# Shaping a nanobody against a Microbacterium album toxin

The surface this nanobody covers, on a toxin from Microbacterium album, is a patchwork of helix, strand and loop, where exposed hydrophobic side chains lie among arginines and glutamates.

Target sequence: MMAIEWRSSAFKHYPQEDAEHAIRHRKFVLEHFDIDIEDGKPFDLFIGPARDGRMLEVFINRSAPPVAKVFHVLHLKDKTKRRAREIIEQRKGQTP

Starting nanobody: EVQLVESGGGTVQPGGSLRLSCEVSGTTVSSIDVGWDRQAPGKQRELVATIIRGLAPMYADSVKGRFAISRDKDKNTVYLEMNNLKPEDTAVYYCDVDVPIRGIGVSIRSWGQGTQVTVSS

Predicted complex (target, then binder):
């Protein structure tokens, strides 16, 4: 079982309770969305609703056990949706 | 193909305990995100417990301190320990799993058929 590291900067806009709600009610997960510059390892994109229903994007680096780092919690941005779609299409074209 | 079989439901009095089981086939429980949902008659499905791979278990406020989710990789099974049960816990309980699509990394959530839990005085 890994410990969760909730970075304080992640909650600048949304409290931990909304991030937890979004993770439990996740509508979309994309693994290895981008690289965490802090440790050079990939992080995952979670998309789900805050307690009031607003869709959030949550970045979780779970590539460095035993710690999973939640370091970004923000309203879901159009550029994030676009980038996720691009990644999916690229991976579909590369799948053997 | 991922298949889920829930069991362990039943009728108990308030204050009682039950342990739900979800046998998983077609994948390994340690490699996926897992959870438990419940749905009472006339209500929307509620996500009560989740283990996201790499994170500690998370719970809905309504069950914190009373329910515990776990998994056993040897039996490839997800559990929900339910203690101090209350009439409002009456629902059909569903196991859920997120299975990443190989090579793409998008996850598809799957549910079982559910198991009934009834808490009645």
């Amino acid at each position: 079982m890994m410990a969760i590291e909730w970075r304080s900067s992640a909650f600048k806009h949304y409290p931990q309770e909304d991030a937890e709600h979004a993770i439990r009610h996740r509508k979309f997960v994309l693994e290895h969305f981008d690289i965490d510059i802090e440790d050079g390892k990939p992080f995952d994109l979670f998309i789900g609703p805050a307690r009031d229903g607003r869709m959030l994007e949550v970045f979780i680096n779970r590539s460095a056990p035993p710690v999973a780092k939640v370091f970004h919690v923000l309203h879901l941005k159009d550029k994030t949706k676009r980038r996720a779609r691009e990644i999916i299409e690229q991976r579909k074209g590369q799948t053997p | 193909e991922v298949q889920l079989v829930e069991s362990g439901g039943g009728t108990v009095q308030p204050g009682g305990s039950l342990r739900l089981s979800c046998e998983v086939s077609g994948t390994t429980v340690s490699s996926i995100d897992v959870g438990w949902d419940r749905q009472a008659p006339g209500k929307q499905r509620e996500l009560v417990a989740t283990i996201i791979r790499g994170l500690a278990p998370m719970y809905a406020d309504s069950v914190k301190g009373r329910f515990a989710i776990s998994r056993d990789k040897d039996k490839n099974t997800v559990y929900l320990e339910m203690n101090n049960l209350k009439p409002e816990d009456t629902a059909v309980y569903y196991c859920d799993v997120d299975v990443p699509i190989r090579g793409i990394g998008v996850s598809i959530r799957s549910w079982g058929q559910g198991t009934q839990v009834t808490v009645s005085s």

Residues are numbered sequentially along each chain, without an antibody numbering scheme. All structures and all effects of substitutions here are computed predictions, not measurements. Each variant is built on the incumbent, the best design up to that point, and compared with it.

## 1. I32T/L55F/A56S

The binder's Ile32, in CDR1, has no consistent target contact. In CDR2, Leu55 rests against the toxin's Ile4, Ile60 and Ala68, and Ala56 against Ile4.

Together the substitutions are predicted to weaken binding. Phe55 keeps leucine's partners and adds the toxin's Val70, Ser56 trades Ile4 for Met1, and Thr32 remains out of contact. A polar serine may suit this greasy patch poorly, but the three effects cannot be separated.

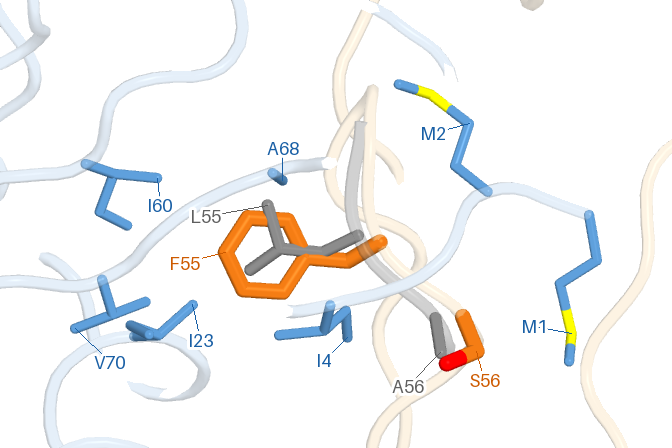
L55F and A56S near the toxin's Met1, Ile4, Ile60, Ala68 and Val70, with old side chains gray, new ones orange and target residues blue. Only one of the repeated predictions is pictured each time, with dashes for its possible hydrogen bonds; some don't hold up in repeat predictions, and the text doesn't count them.

## 2. P100V

Pro100, in the binder's CDR3, lies against the toxin's Glu31.

Valine here is predicted to strengthen binding, and this variant becomes the incumbent. Val100 touches the same glutamate, so contacts do not explain the gain. Removing proline's backbone constraint may let the loop settle more comfortably.

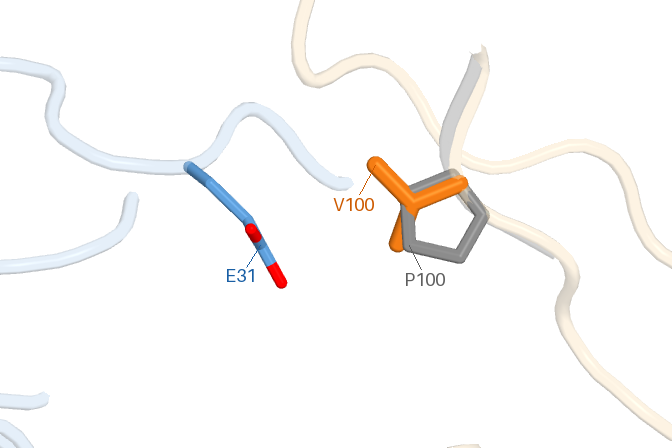
P100V beside the toxin's Glu31.

## 3. G54K/L55Y/Y59E

In CDR2, Gly54 grazes the toxin's Ala68, Leu55 sits on the hydrophobic patch, and Tyr59 hydrogen-bonds to the toxin's Arg24 through a backbone atom.

This combination is predicted to destabilize the complex severely, and no reliable binding geometry emerges. Lysine may crowd the spot glycine occupied, or tyrosine may bury a hydroxyl among nonpolar groups.

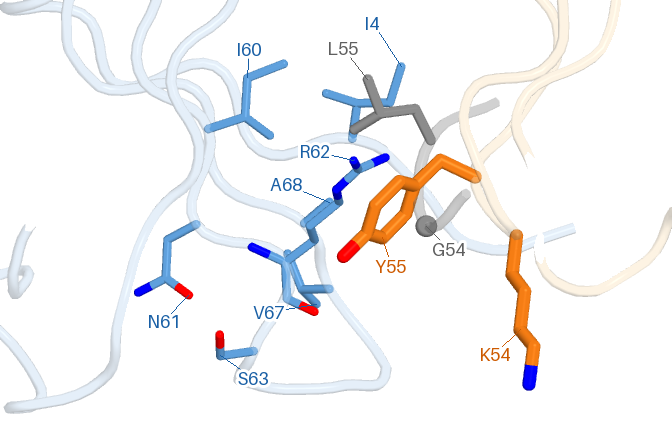
L55Y and G54K, overlaid on the incumbent's pose, near the toxin's Ile4, Ile60, Arg62 and Ala68.

## 4. I52F

The binder's Ile52, in CDR2, nestles among the toxin's Ile23, Arg26 and Phe46.

Phenylalanine is predicted to weaken binding sharply. The ring leaves all three partners for the toxin's Arg62, while the binder's Leu47 loses its contact with His25 and its backbone hydrogen bond to Arg24. The ring is probably too bulky for the site and shifts the whole binder.

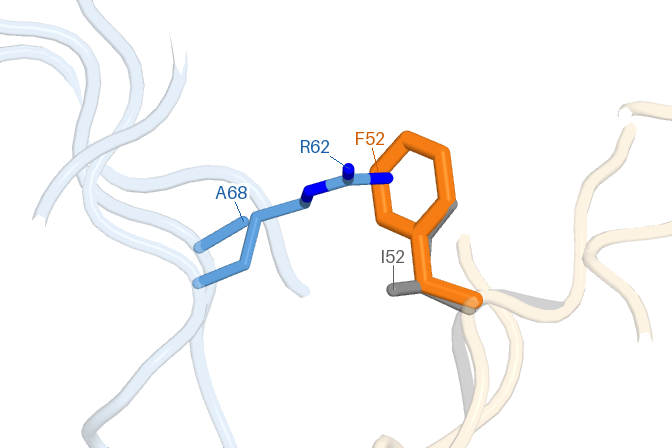
I52F near the toxin's Arg62 and Ala68, with the incumbent overlaid on the new pose.

## 5. A56P

The binder's Ala56 contacts only the toxin's Ile4.

Proline is predicted to stabilize the complex, so A56P joins P100V in the incumbent. Pro56 spreads across the toxin's Met2, Ala3 and Ile4, probably adding nonpolar contact while stiffening CDR2. Elsewhere, the binder's Thr50 gains a hydrogen bond to Arg26, though its Asp33 loses a salt bridge to Arg62 and its Met58 lets go of Trp6 and Arg24.

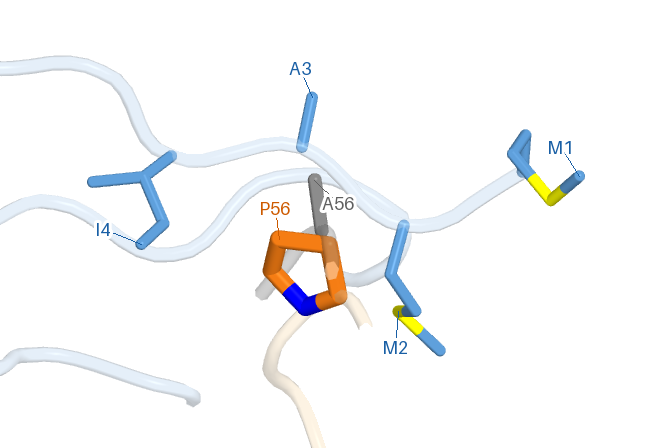
A56P against the toxin's Met2, Ala3 and Ile4.

## 6. S107I

Ser107, in CDR3, forms a backbone-to-backbone hydrogen bond with Val29 on a toxin strand.

The change is predicted to weaken binding. Ile107 leans on the toxin's Arg26 and Lys27, but the backbone bond disappears and the binder's Ile52 loses touch with Ile23. In this setting, the new packing apparently fails to repay those losses.

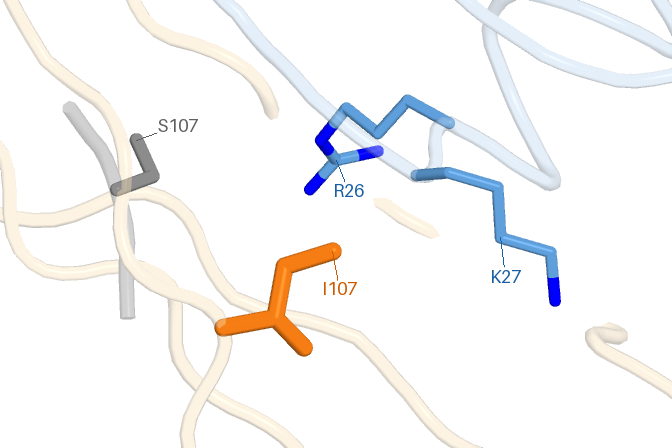
S107I beside the toxin's Arg26 and Lys27, with the incumbent overlaid on the new pose.

## 7. I104V

Ile104, in CDR3, touches the toxin's Arg91 and Lys92 and makes a backbone hydrogen bond with Arg91.

Predicted binding is essentially unchanged, and the incumbent stays. Val104 keeps the hydrogen bond and rests on the toxin's Ile88 instead, suggesting that isoleucine's extra carbon matters little.

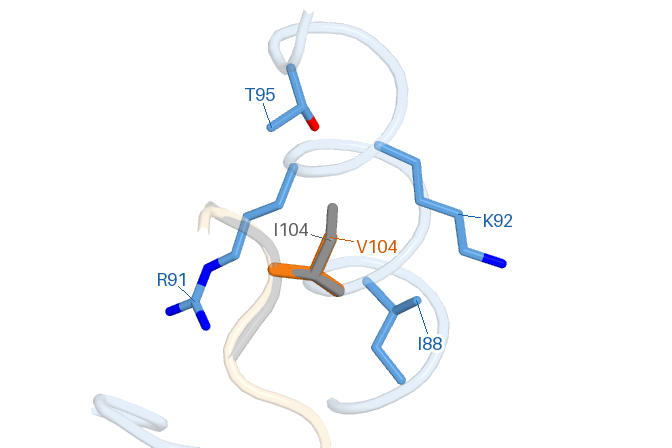
I104V near the toxin's Ile88, Arg91 and Lys92.

## 8. D98A/I104V/S107I

All three positions lie in CDR3. Asp98 forms a salt bridge with the toxin's Arg26, Ile104 contacts Arg91 and Lys92, and Ser107 pairs with the backbone of Val29.

The trio is predicted to strengthen binding, and all three substitutions enter the incumbent. Ala98 only brushes Arg26, and the binder's Asp33 takes over the salt bridge. Ile107 now lies along the toxin's Arg26, Lys27 and Phe28, while Val104 lightly touches Phe28 and Ile88. The binder's Leu55 gives up Ile4 and gains Phe46.

S107I alone was unfavorable and I104V neutral, so context seems to matter. Removing Asp98 may let Arg26 settle between Asp33 and Ile107, but D98A is never tested alone.

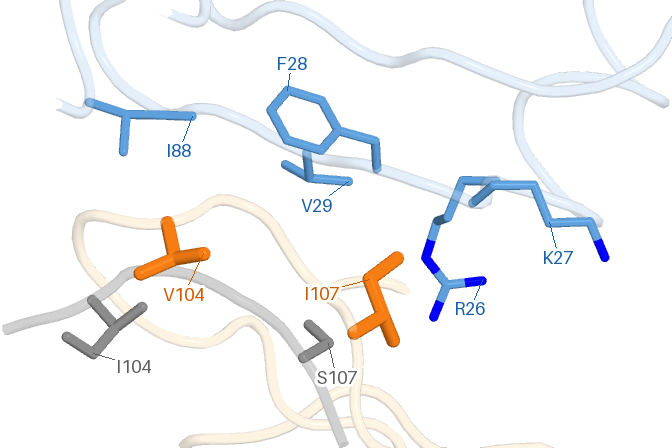
I104V and S107I near the toxin's Arg26, Lys27, Phe28 and Ile88, with the previous incumbent overlaid on the new pose.

## 9. R53Q/G54M/L55Q

The binder's Arg53 makes a salt bridge with the toxin's Glu31 and a backbone hydrogen bond with Arg62. Gly54 skims Met2, Arg62 and Ala68, and Leu55 contacts Phe46, Ile60 and Arg62.

Rewriting this stretch of CDR2 is predicted to destabilize the complex greatly, leaving the binder's placement uncertain. Losing a charge pair, filling the space at glycine and making a hydrophobic contact polar could each contribute.

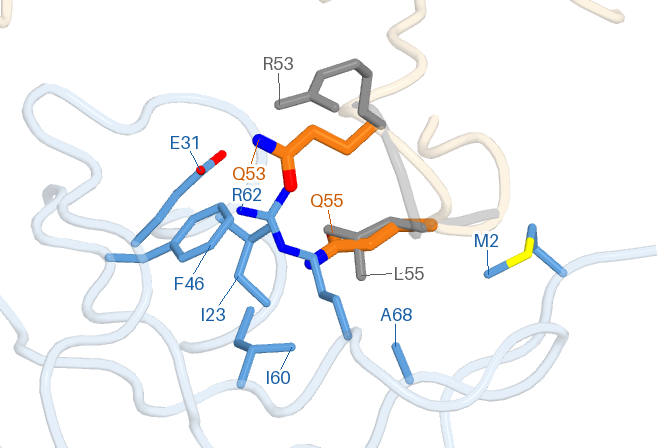
L55Q and R53Q, overlaid on the incumbent's pose, near the toxin's Glu31, Phe46, Ile60 and Arg62.

## 10. I52A

In the incumbent, Ile52 still sits among the toxin's Ile23, Arg26 and Phe46.

With alanine, binding is predicted to weaken greatly. Only a faint contact with Arg26 remains. A lone methyl group probably leaves the site underfilled, so too little bulk seems as costly as too much.

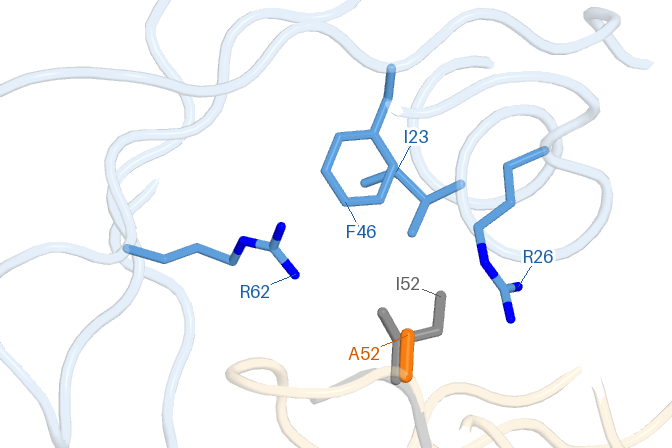
I52A with the toxin's Ile23, Arg26 and Phe46.

## 11. I52K

Lysine replaces the same binder isoleucine, next to the toxin's Ile23, Arg26 and Phe46.

This is predicted to destabilize the complex heavily, and no trustworthy arrangement of the chains results. A positive charge likely fares badly in a largely nonpolar site bordered by arginine.

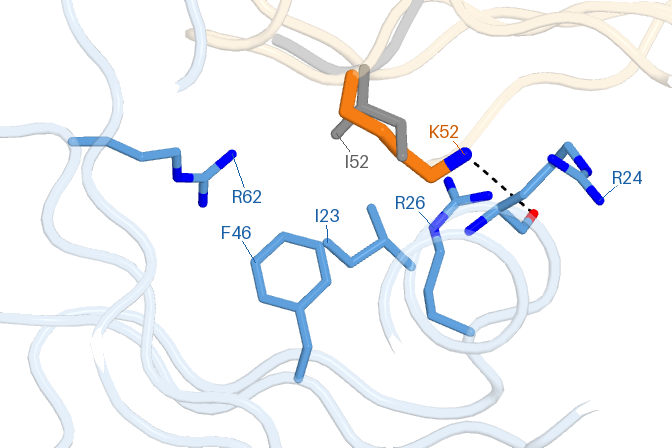
I52K among the toxin's Ile23, Arg26, Phe46 and Arg62.

## 12. D33S/P56I/G105T

The binder's Asp33 holds the salt bridge to the toxin's Arg26, Pro56 covers Met2, Ala3 and Ile4, and Gly105 now supplies the backbone hydrogen bond to Val29.

The variant is predicted to weaken binding drastically, with no dependable docked structure. Serine removes the charge, isoleucine removes proline's rigidity, and threonine may disturb the backbone pairing. Any of these could be responsible.

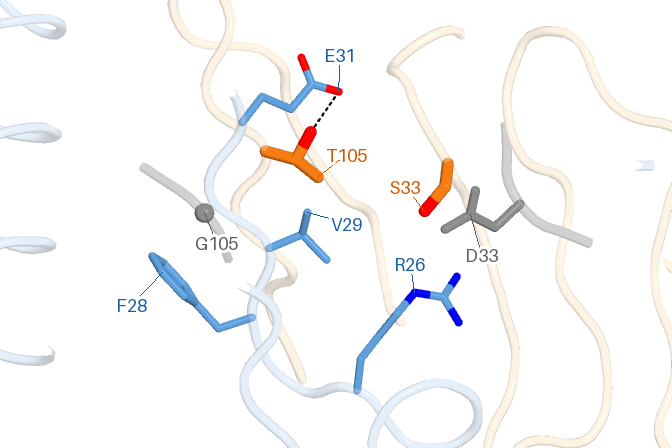
G105T and D33S near the toxin's Arg26, Phe28, Val29 and Glu31.

## 13. I52W/M58R/V104M

Ile52 occupies its site by the toxin's Phe46, the binder's Met58 spans Ile4, Glu20, Ile23 and Arg24, and Val104 just reaches Phe28 and Ile88.

These changes are predicted to destabilize the complex profoundly, and the binder cannot be placed with confidence. Tryptophan is even larger than the unfavorable phenylalanine, and arginine at 58 would bring positive charge near the toxin's Arg24, but neither is tested separately.

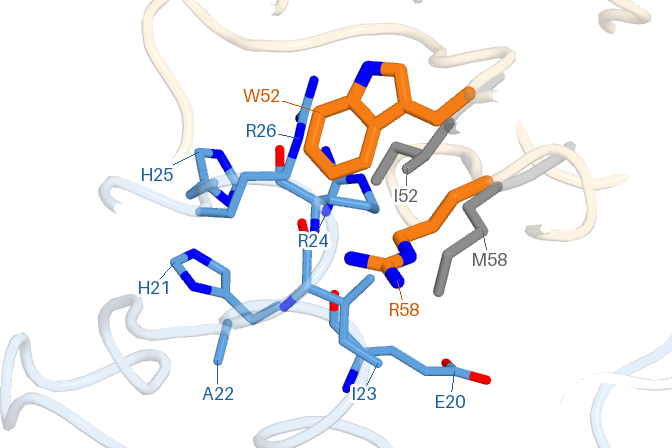
I52W and M58R, overlaid on the incumbent's pose, near the toxin's Glu20, Ile23, Arg24 and Arg26.

## 14. D33Y/I52L/A98L

All three binder residues border the toxin's Arg26: Asp33 through its salt bridge, Ile52 through packing, and Ala98 only marginally.

Binding is predicted to weaken steeply, and the modelled geometry is unreliable. Removing the arginine's charge partner while adding bulk around it is a plausible cause. Leucine at 52 cannot be judged on its own from this.

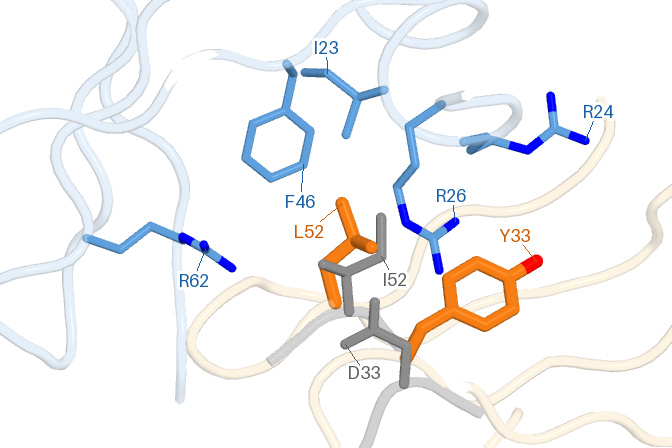
I52L and D33Y, overlaid on the incumbent's pose, near the toxin's Ile23, Arg26 and Phe46.

## 15. I52V

Valine shortens the binder's Ile52, which touches the toxin's Ile23, Arg26 and Phe46, by one carbon.

The predicted stability of the complex hardly moves, and the incumbent keeps isoleucine. Val52 loses Ile23 but retains Arg26 and Phe46. It shares isoleucine's branching next to the backbone, which suggests that a compact, branched hydrophobe is what fits.

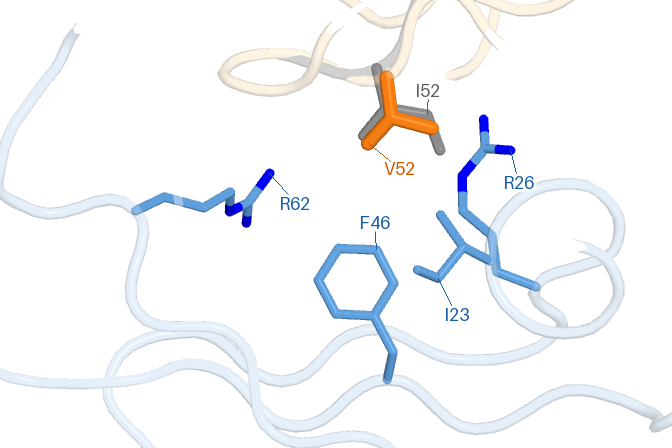
I52V beside the toxin's Ile23, Arg26 and Phe46.

## 16. Y59G

The binder's Tyr59 now has only a glancing contact with the toxin's Arg24.

Glycine is predicted to leave binding about the same, and it is not carried forward. The light contact persists, although the binder's Leu47 loses its backbone hydrogen bond to Arg24. The aromatic ring apparently contributes little to the interface.

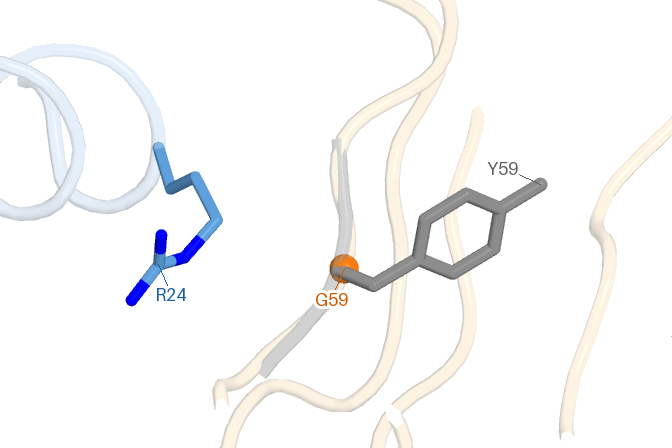
Y59G next to the toxin's Arg24.

## What this toxin wants from a binder

The best design overall is variant 8, carrying A56P/D98A/P100V/I104V/S107I. It is predicted to bind far more strongly than the starting nanobody, with a confidently modelled interface.

Final sequence: EVQLVESGGGTVQPGGSLRLSCEVSGTTVSSIDVGWDRQAPGKQRELVATIIRGLPPMYADSVKGRFAISRDKDKNTVYLEMNNLKPEDTAVYYCDVAVVIRGVGVIIRSWGQGTQVTVSS

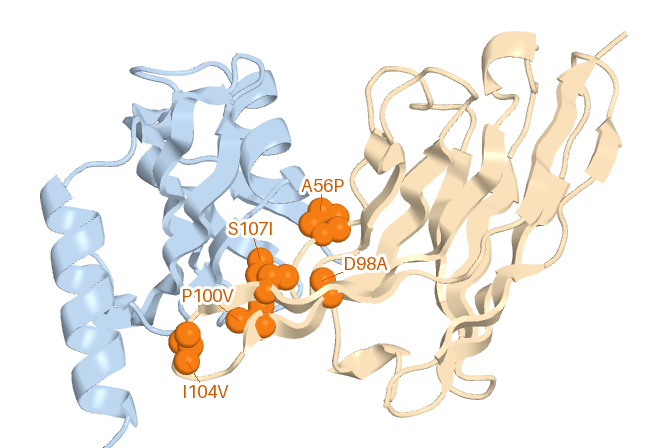
The final complex, with the toxin pale blue, the nanobody pale orange and side chains that differ from the start as orange spheres.

The predictions favor a hydrophobic CDR2. The clearest preference is at binder position 52, for isoleucine or valine against the toxin's Arg26 and Phe46. Proline at 56 suits the toxin's N-terminal residues. Leu55 and Met58 cover neighboring nonpolar surface, although they were only changed in combinations.

Around these contacts, the favored design pairs charges: binder Asp33 with toxin Arg26, Arg53 with Glu31, and Lys64 with Glu20. Framework Leu47 lies against the toxin's Arg24 and His25. In CDR3, the predictions favor valine at 100, with Gly105 bonding to the backbone of Val29, and isoleucine at 107 when it comes with Ala98 and Val104. Positions 59 and 104 each tolerate a smaller side chain.

They disfavor alanine, phenylalanine or lysine at 52. More tentatively, since the evidence comes from combined substitutions, they also argue against removing the charges at 33 and 53, enlarging Gly54 or Gly105, and putting polar side chains at 55 or 58.